Interviewer: A loop methionine, touched by both chains of our starting antibody Fv, marks this site on a cytochrome c domain-containing protein from Alcaligenaceae.

The target is: MKKYLAVAATCLFAVSGQAHADEQGKTLFASSAKPIACAVCHTLADAGSAGAIGPDLDELQPSKEQILKVMKEGMGAMPSFAQTLSDEERDAIATYVSSVAGQ

The starting binder is: VH: QVQLVQSGAEVKKPGASVKVSCKASGYTSKNLNIHWVRQAPGQGLEWIGYILPTVPFTYYNQKFKNRVTMTRDTSTSTAYMELSRLRSEDTAVYYCARFVHIGHTDVYYFDIWGQGTTLTVSS VL: DIQMTQSPSSLSASVGDRVTITCKASQSAHLYKKNRINWYQQKPGKAPKLLIYAAGNLASGVPSRFSGSGSGTDFTLTISPVQAEDFATYYCQQDYQSNITFGAGTKLELK

Here is the predicted structure of the unmutated complex.
């Protein structure tokens, strides 16, 4: 009982930190990313998005590294977000997407 | 099948503007990512930019950023490209084209092209 | 931006020949285990037509005499054997970056 409480507190603190980053990334993905929200183009079930202009992220299941690279450089019809999102904002989106895609 | 039908040829003087239309048939405009590409006589293909089908988001080649405006009318499934302050070097065939990916992959290409709109800019 | 250097600018061939057209990207066009180079054919007065996607994949309805190869920065389009309907201009195109670029084109002419 007491051992589980200590483990639970550690997990809650780590989950709380990850949930905050996921929540910032989710908000950016769904609505607030500039110049355009990711949800307009992408399907991601956790975000409730069904955009079909770009790849379905639940099927593609990109790594955090791949998401960061594409957001910074752009790819095809996907614009670069290097000048419109901060490093922190891009990291939040990449963390969120990589943690929820395919779930 | 999806077809892209463009407006007819235009003759303009330097300093004028032109607006070219691209109407999609056999498909809803909500899912068409329309790009514009031009080709000067005897020259290669030059990408101009695109407009998204669901929101008024555009992305332009920096060369054209200050002179091009792309718009759309979802009720008529029509995309438009307007080029202002025309110069003789803007003489070209202007194509609209659909840029798509294969299934759920991230591989993209231009699969359907309009017939082209010839613009002549001369004094 | 990725620049696409295409060579030769033109070549002459006879029906039955093997021809190779090259396209060099100014930096690697490889992402997600794919080379982001497409090839198009354009006949006079017509819009371009897709031949090859992702360096080596034949588009639907394109004859098997067309093939693509290459990786990283160096790509080729091969036509073997050349047919009468293949005299046209060929363009490579990258979709690795959002600013899409085409090669300058290679005109294949009847010798």
């Amino acid at each position: 009982m007491k051992k589980y409480l200590a483990v639970a507190a550690t997990c809650l603190f780590a989950v709380s930190g990850q949930a905050h980053a996921d929540e910032q990334g989710k908000t950016l993905f769904a609505s607030s990313a500039k110049p355009i929200a990711c949800a307009v183009c992408h399907t991601l079930a956790d975000a409730g998005s069904a955009g079909a202009i770009g790849p379905d992220l639940d099927e593609l299941q990109p790594s955090k590294e791949q998401i960061l690279k594409v957001m910074k450089e752009g790819m095809g019809a996907m614009p670069s977000f290097a000048q419109t999102l901060s490093d922190e904002e891009r990291d939040a989106i990449a963390t969120y997407v990589s943690s929820v895609a395919g779930q | 099948q999806v077809q892209l039908v463009q407006s007819g040829a235009e003759v303009k003087k330097p300093g004028a503007s032109v607006k070219v239309s691209c109407k999609a048939s056999g498909y809803t405009s909500k899912n068409l990512n329309i790009h514009w590409v031009r080709q000067a006589p005897g020259q290669g293909l030059e990408w101009i930019g695109y407009i998204l089908p669901t929101v008024p988001f555009t992305y332009y080649n920096q060369k054209f950023k200050n002179r091009v405006t792309m718009t759309r009318d979802t009720s008529t499934s029509t995309a438009y490209m307007e080029l202002s302050r025309l110069r003789s070097e803007d003489t070209a065939v202007y194509y609209c084209a659909r840029f798509v990916h294969i299934g759920h992959t991230d591989v993209y290409y231009f699969d359907i092209w309009g017939q082209g709109t010839t613009l002549t800019v001369s004094s | 931006d990725i620049q696409m250097t295409q060579s030769p600018s033109s070549l002459s061939a006879s029906v039955g020949d093997r021809v190779t057209i090259t396209c060099k990207a100014s930096q690697s066009a490889h992402l997600y285990k794919k080379n982001r180079i497409n090839w198009y054919q354009q006949k006079p007065g017509k819009a371009p037509k897709l031949l090859i996607y992702a360096a080596g994949n034949l588009a639907s309805g394109v004859p098997s005499r067309f093939s693509g190869s290459g990786s990283g920065t160096d790509f080729t389009l091969t036509i073997s054997p050349v047919q009468a309907e293949d005299f046209a201009t060929y363009y490579c195109q990258q979709d690795y970056q959002s600013n899409i670029t085409f090669g300058a084109g290679t005109k294949l002419e009847l010798k």

Designer: Every structure and binding outcome here is computed, not measured. H: and L: mark the binder's heavy and light chains, numbered sequentially; unprefixed residues are the target's.

Interviewer: H:His104 hydrogen-bonds to Glu59, and L:Asp95 pairs backbones with Gly76. Could H:H104F with L:D95G weaken the interaction?

Designer: Yes, it likely weakens it greatly. No reliable pose emerges. Phenylalanine's bulk or glycine's flexibility might unsettle these loops.

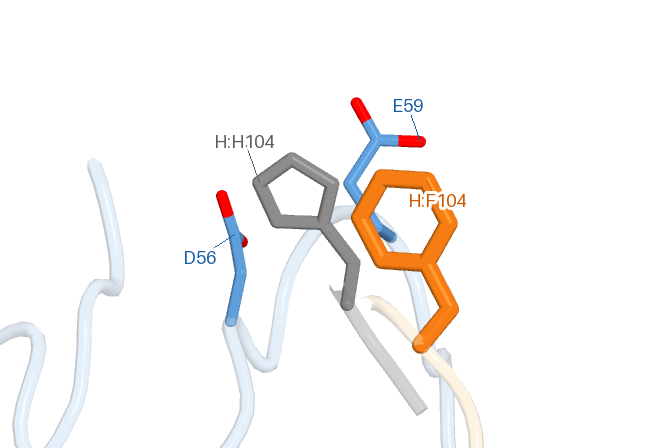
H:H104F near Asp56 and Glu59, with the old side chain gray, the new orange and target residues blue. Here and below, any dashes link polar atoms that lie close in one sampled model; the discussion ignores those that don't recur across predictions.

Interviewer: H:V55E changes a residue resting on Val40, and L:D95L changes Gly76's partner. If I order this variant, should I expect better or worse binding?

Designer: Far worse, by prediction, with no dependable placement. A charge beside hydrophobic Val40 may be costly, though either edit could be responsible.

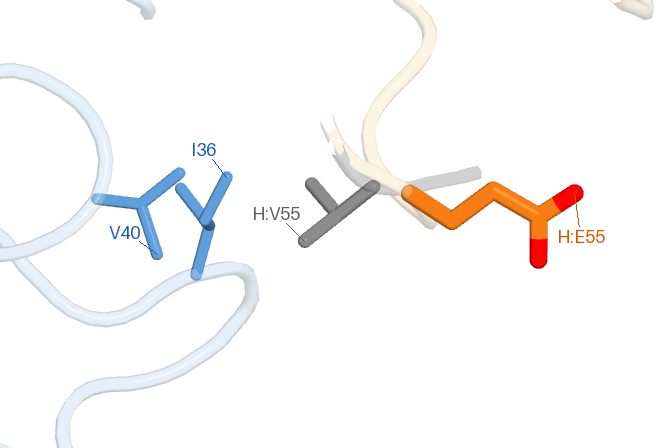
H:V55E near Ile36 and Val40, overlaid on the earlier pose.

Interviewer: L:Arg36 lies against Met75, while L:Ser98 skims that loop. Could L:R36N with L:S98Y boost affinity?

Designer: No, predicted binding falls sharply, and the pose is uncertain. Asparagine may not reach Met75, and tyrosine may crowd the loop.

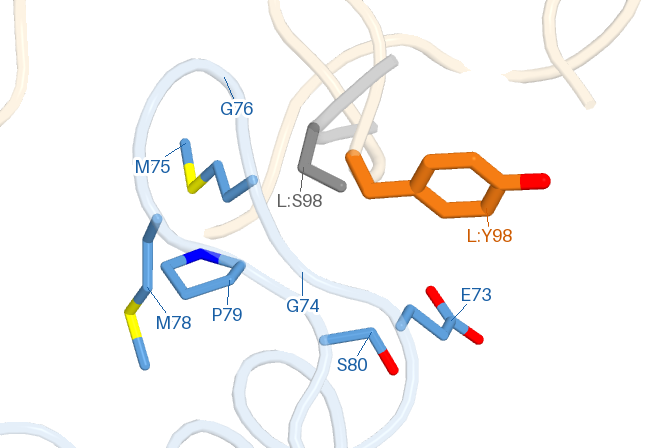
L:S98Y beside the target stretch from Glu73 to Ser80.

Interviewer: H:His35 grazes Ala77; H:Thr54 grazes Val40 and Ile53. Does H:H35G with H:T54I impair binding?

Designer: Yes, modelled binding suffers badly, leaving no trustworthy pose. Such faint original contacts don't explain why.

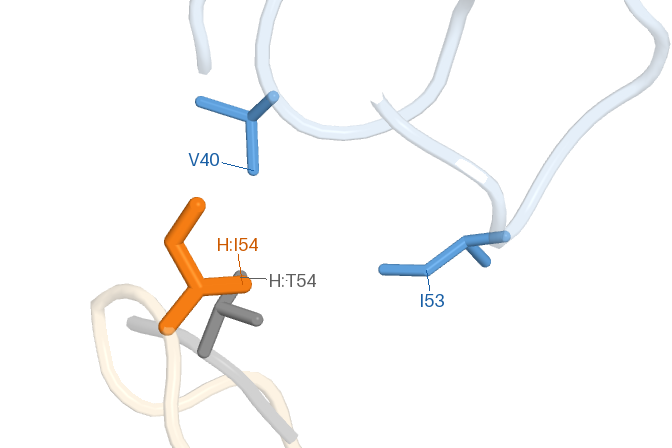
H:T54I beside Val40 and Ile53.

Interviewer: H:Tyr50 touches Ala77 and hydrogen-bonds to its backbone; H:His101 rests on Gly54. Would H:Y50I with H:H101W make a stronger or weaker candidate?

Designer: Much weaker, predictions suggest, without a settled pose. Isoleucine lacks the bonding hydroxyl, and tryptophan may be too large against Gly54.

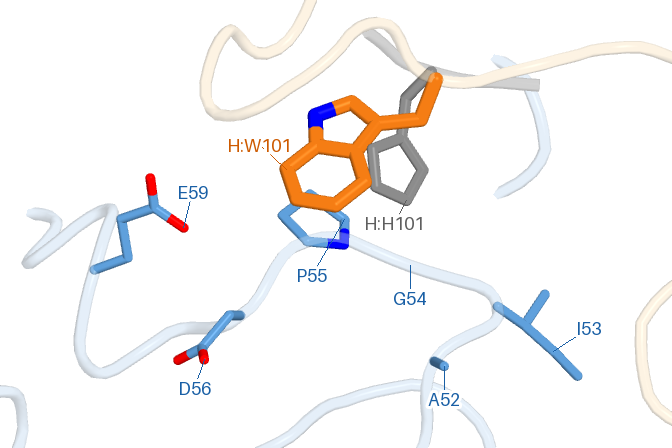
H:H101W near Ile53, Gly54 and Pro55.

Interviewer: Could H:H101V with H:H104G, replacing the histidines on Gly54 and Glu59, weaken the interaction?

Designer: Unlikely; it is predicted to strengthen it greatly, and this becomes the running best. H:Val101 covers Gly54 and Pro55, while H:Gly104 only brushes Glu59. H:Asn33 gains contact with Ile53, and H:Tyr108 with Gly54 and Gly76. Smaller side chains plausibly let CDR-H3 settle against these glycines, though neither edit is tested alone.

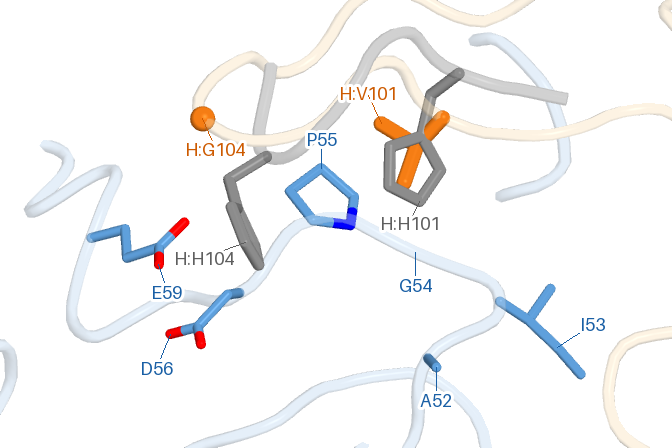
H:H101V and H:H104G near Gly54, Pro55 and Glu59.

Interviewer: L:Tyr32 now leans on Gln66, and L:Asp95 touches and bonds with Gly76. Would L:Y32F with L:D95T bind better or worse than the running best?

Designer: Worse; predicted binding drops. L:Phe32 adds Leu60, Pro62, Val70 and Met75, and L:Thr95 keeps the backbone bond. However, L:Tyr96 loses its hydrogen bond to Glu73, and L:Gln97 switches backbone partners from Gly74 to Gly76. That rearrangement may outweigh the added packing.

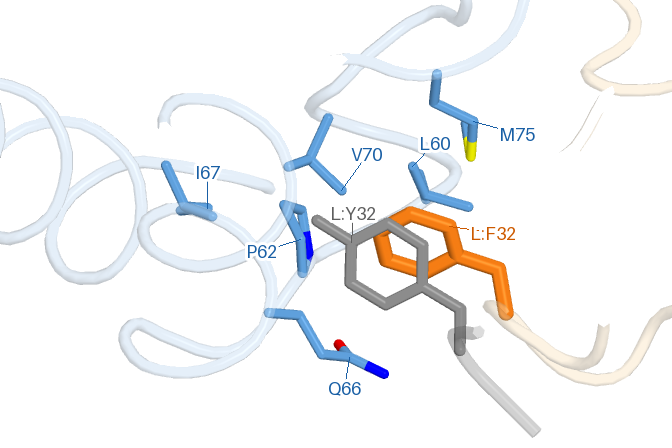
L:Y32F among Leu60, Pro62, Gln66, Val70 and Met75.

Interviewer: H:Tyr50 holds Ala77, and H:Phe57 nestles against Pro35, Ile36 and Pro79. Could H:Y50L with H:F57W boost affinity?

Designer: No, expect a steep reduction. No convincing pose appears. Leucine cannot supply the hydroxyl's bond, and tryptophan may overfill the space between the prolines.

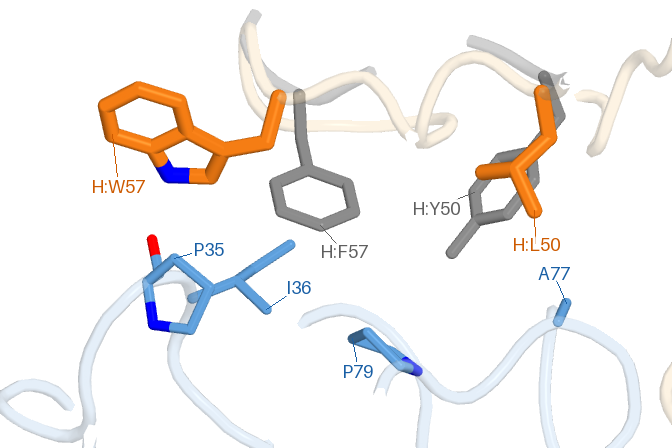
H:F57W and H:Y50L near Pro35, Ile36, Ala77 and Pro79, overlaid on the earlier pose.

Interviewer: H:Phe99 covers Gly76 and shares Ala77 with H:Tyr50. Does H:Y50K with H:F99I impair binding?

Designer: Yes, severely in the prediction, with the placement unresolved. Removing both rings probably strips away the flat surfaces supporting these small residues.

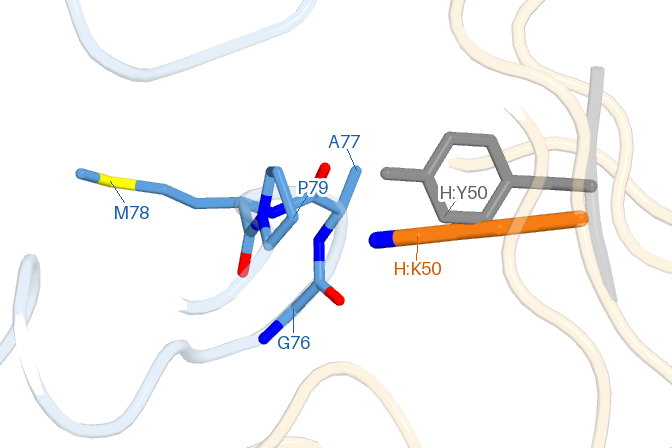
H:Y50K near Gly76 through Pro79, overlaid on the earlier pose.

Interviewer: H:Leu52 meets Ile53; H:Tyr108 spans Gly54, Pro55, Gly76 and Ala77. Is H:L52Q with H:Y108E a stronger or weaker candidate?

Designer: Far weaker, as modelled, and no pose is credible. Burying polar groups against this uncharged surface probably costs hydration with little return.

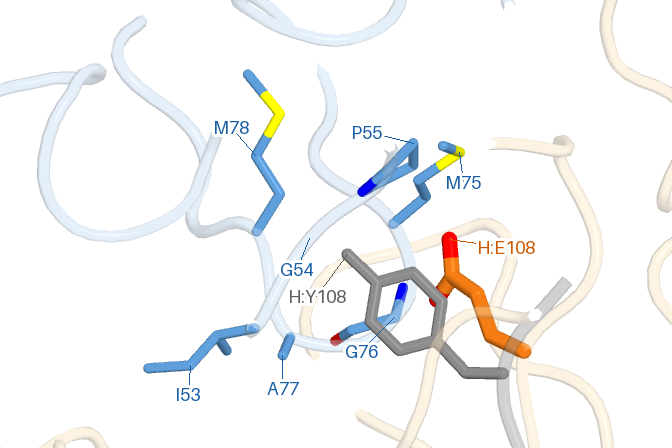
H:Y108E near Gly54, Pro55, Gly76 and Ala77, overlaid on the earlier pose.

Interviewer: H:Asp106 contacts Pro55, Leu60 and Met75, and H:Phe99 covers Gly76 and Ala77. Could H:F99Y with H:D106N weaken the interaction?

Designer: Yes, the predicted loss is large. H:Tyr99 keeps both contacts, but H:Asn106 loses Pro55 and H:Tyr108 loses Gly54. These small shifts hardly explain it; the added hydroxyl or missing charge may matter.

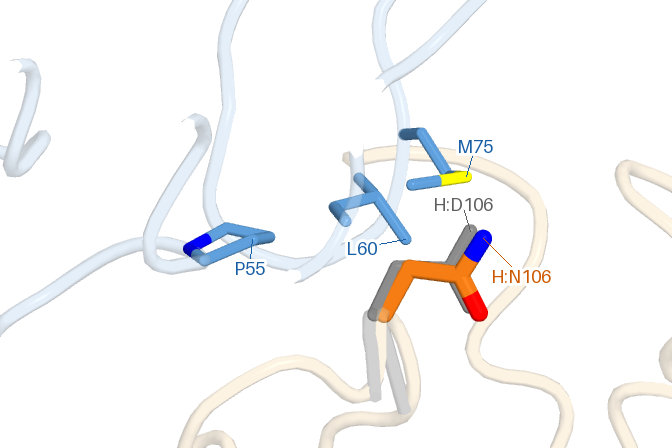
H:D106N beside Pro55, Leu60 and Met75.

Interviewer: H:F99H replaces that same ring, and L:Y96F replaces the tyrosine bonded to Glu73. Would that variant be a better or worse one to order?

Designer: Much worse for computed binding. H:His99 merely grazes Ala77, and L:Phe96 leaves Glu73, brushing Gly74 and Met75. Lost packing and the missing hydroxyl could both contribute.

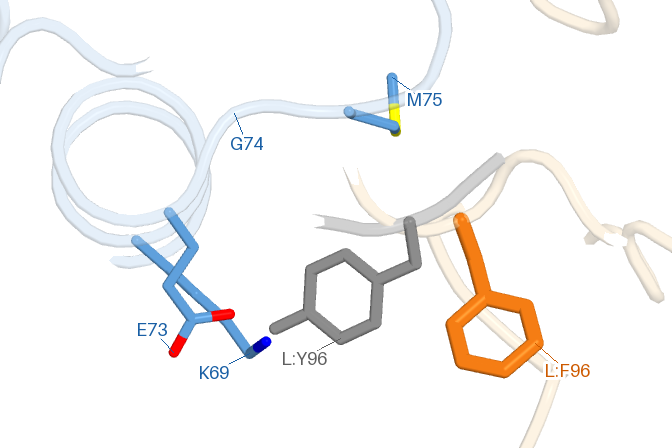
L:Y96F near Lys69, Glu73, Gly74 and Met75.

Interviewer: H:Leu52 sits on Ile53, and L:Gln97 pairs backbones with Gly74. Could H:L52I with L:Q97R boost affinity?

Designer: Yes, predicted binding improves, and both edits join the running best. Both contacts persist, while H:Lys30 gains backbone hydrogen bonds with Ala52 and Ile53, and H:Pro53 leaves Ile53. A subtle reseating may be responsible, but neither edit can take sole credit.

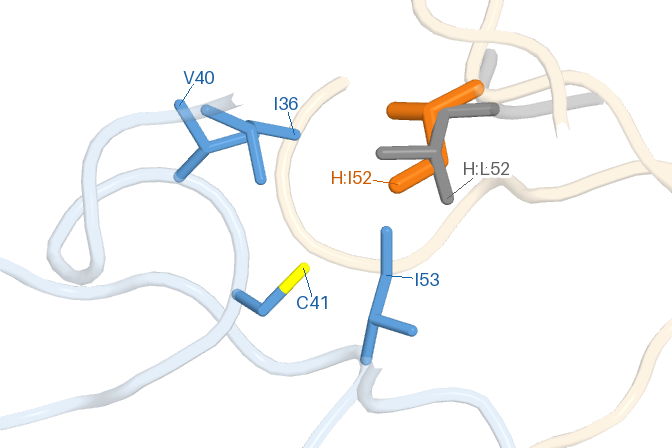
H:L52I among Ile36, Val40, Cys41 and Ile53.

Interviewer: Besides those bonds, H:Lys30 touches Ala50; L:Ser98 still skims the Met75 loop. Does H:K30W with L:S98L impair binding?

Designer: Yes, modelled binding is heavily impaired. H:Trp30 makes no lasting contact, L:Leu98 stays marginal, and H:Asn31, H:Tyr59 and H:Tyr108 lose contacts. Added bulk may disturb either side of the interface.

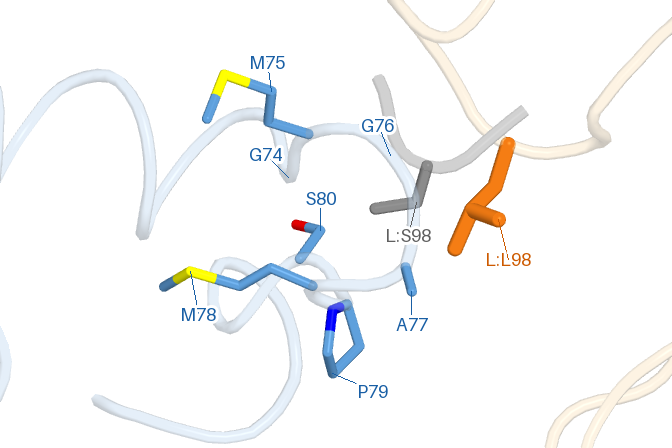
L:S98L beside Gly74 through Ser80.

Interviewer: L:Arg97 bonds to Gly74, next to the lightly touching L:Ser98. Would L:R97M with L:S98V be stronger or weaker?

Designer: Weaker, the prediction says. Both new residues only brush the loop, and the bonds to Gly74 and from L:Tyr96 to Glu73 disappear. Hydrophobic replacements may shift CDR-L3 away from its polar partners.

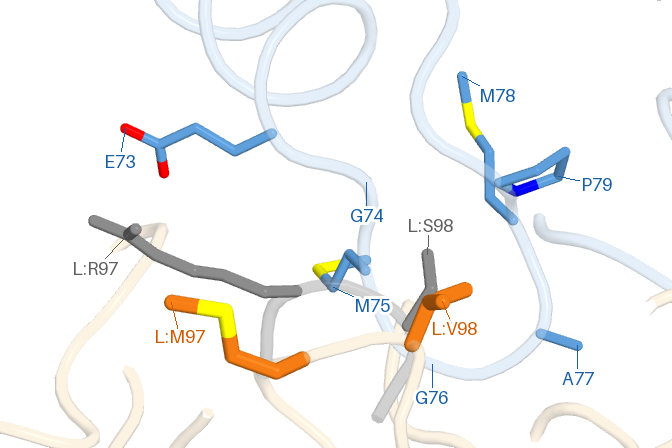
L:S98V and L:R97M beside Glu73 through Pro79.

Interviewer: L:Leu31 contacts Lys69 and Met75, and L:Tyr32 contacts Gln66. Could L:L31F with L:Y32F weaken the interaction?

Designer: Unlikely; predicted binding stays similar, so the running best stands. L:Phe31 adds Val70 and L:Phe32 keeps Gln66. Elsewhere, new backbone bonds to Ile53 and Gly76 may offset losses, including the Gly74 bond. This hints that L:D95T contributed to the earlier drop with L:Y32F.

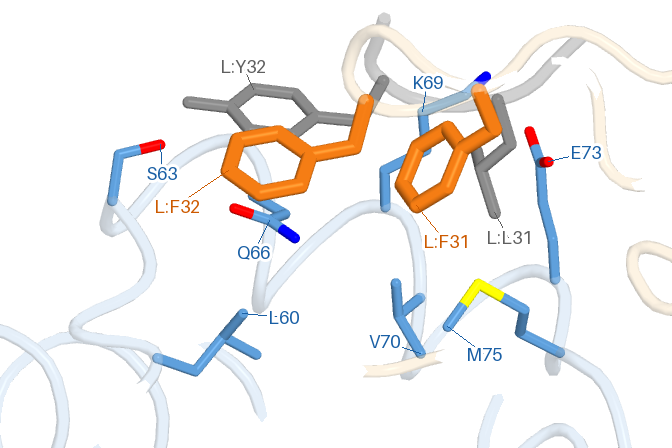
L:L31F and L:Y32F near Gln66, Lys69, Val70 and Met75.

Interviewer: H:Lys30 engages Ala50, Ala52 and Ile53, while H:Leu32 hardly reaches Ile53. Before ordering H:K30V with H:L32V, should I expect better or worse binding?

Designer: Expect far worse. H:Val30 disengages, H:Val32 remains peripheral, and H:Asn31 loses Ala52. Valine branches close to the backbone, which may distort CDR-H1.

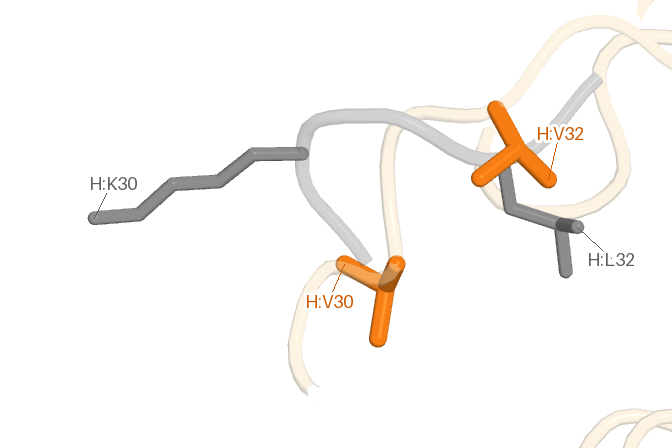
H:K30V and H:L32V, with the old binder overlaid on the new pose and no target residue near enough to draw.

Interviewer: Which design is best overall?

Designer: The one carrying H:H101V, H:H104G, H:L52I and L:Q97R. It is predicted to bind far better than the start, with a confidently modelled interface.

Its sequence is: VH: QVQLVQSGAEVKKPGASVKVSCKASGYTSKNLNIHWVRQAPGQGLEWIGYIIPTVPFTYYNQKFKNRVTMTRDTSTSTAYMELSRLRSEDTAVYYCARFVVIGGTDVYYFDIWGQGTTLTVSS VL: DIQMTQSPSSLSASVGDRVTITCKASQSAHLYKKNRINWYQQKPGKAPKLLIYAAGNLASGVPSRFSGSGSGTDFTLTISPVQAEDFATYYCQQDYRSNITFGAGTKLELK

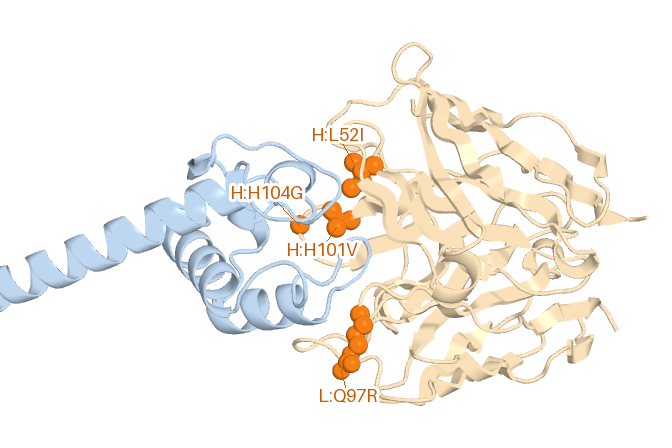
The final complex, with the target pale blue, the binder pale orange and side chains changed from the start as orange spheres.

Interviewer: What does this target want from a binder?

Designer: The predictions favor aromatic rings around Gly76 and Ala77, namely H:Tyr50, H:Phe99 and H:Tyr108, with H:Phe57 and H:Tyr59 against Pro79. They favor aliphatic H:Ile52 and H:Val55 on Ile53 and Val40, compact H:Val101 over Gly54 and Pro55, and H:Gly104, whose backbone bonds to Glu59 in the final model.

Met75 is enclosed by H:Asp106, L:Arg36 and a hydrophobic residue at L:31. The favored polar links are L:Tyr96 to Glu73 and backbone pairing from H:Lys30, L:Asp95 and L:Arg97.

Paired edits leave individual blame uncertain, but the predictions discourage replacing the central aromatics or H:Lys30, adding charge against the hydrophobic patches, and placing bulky residues at H:101, H:104 or L:98.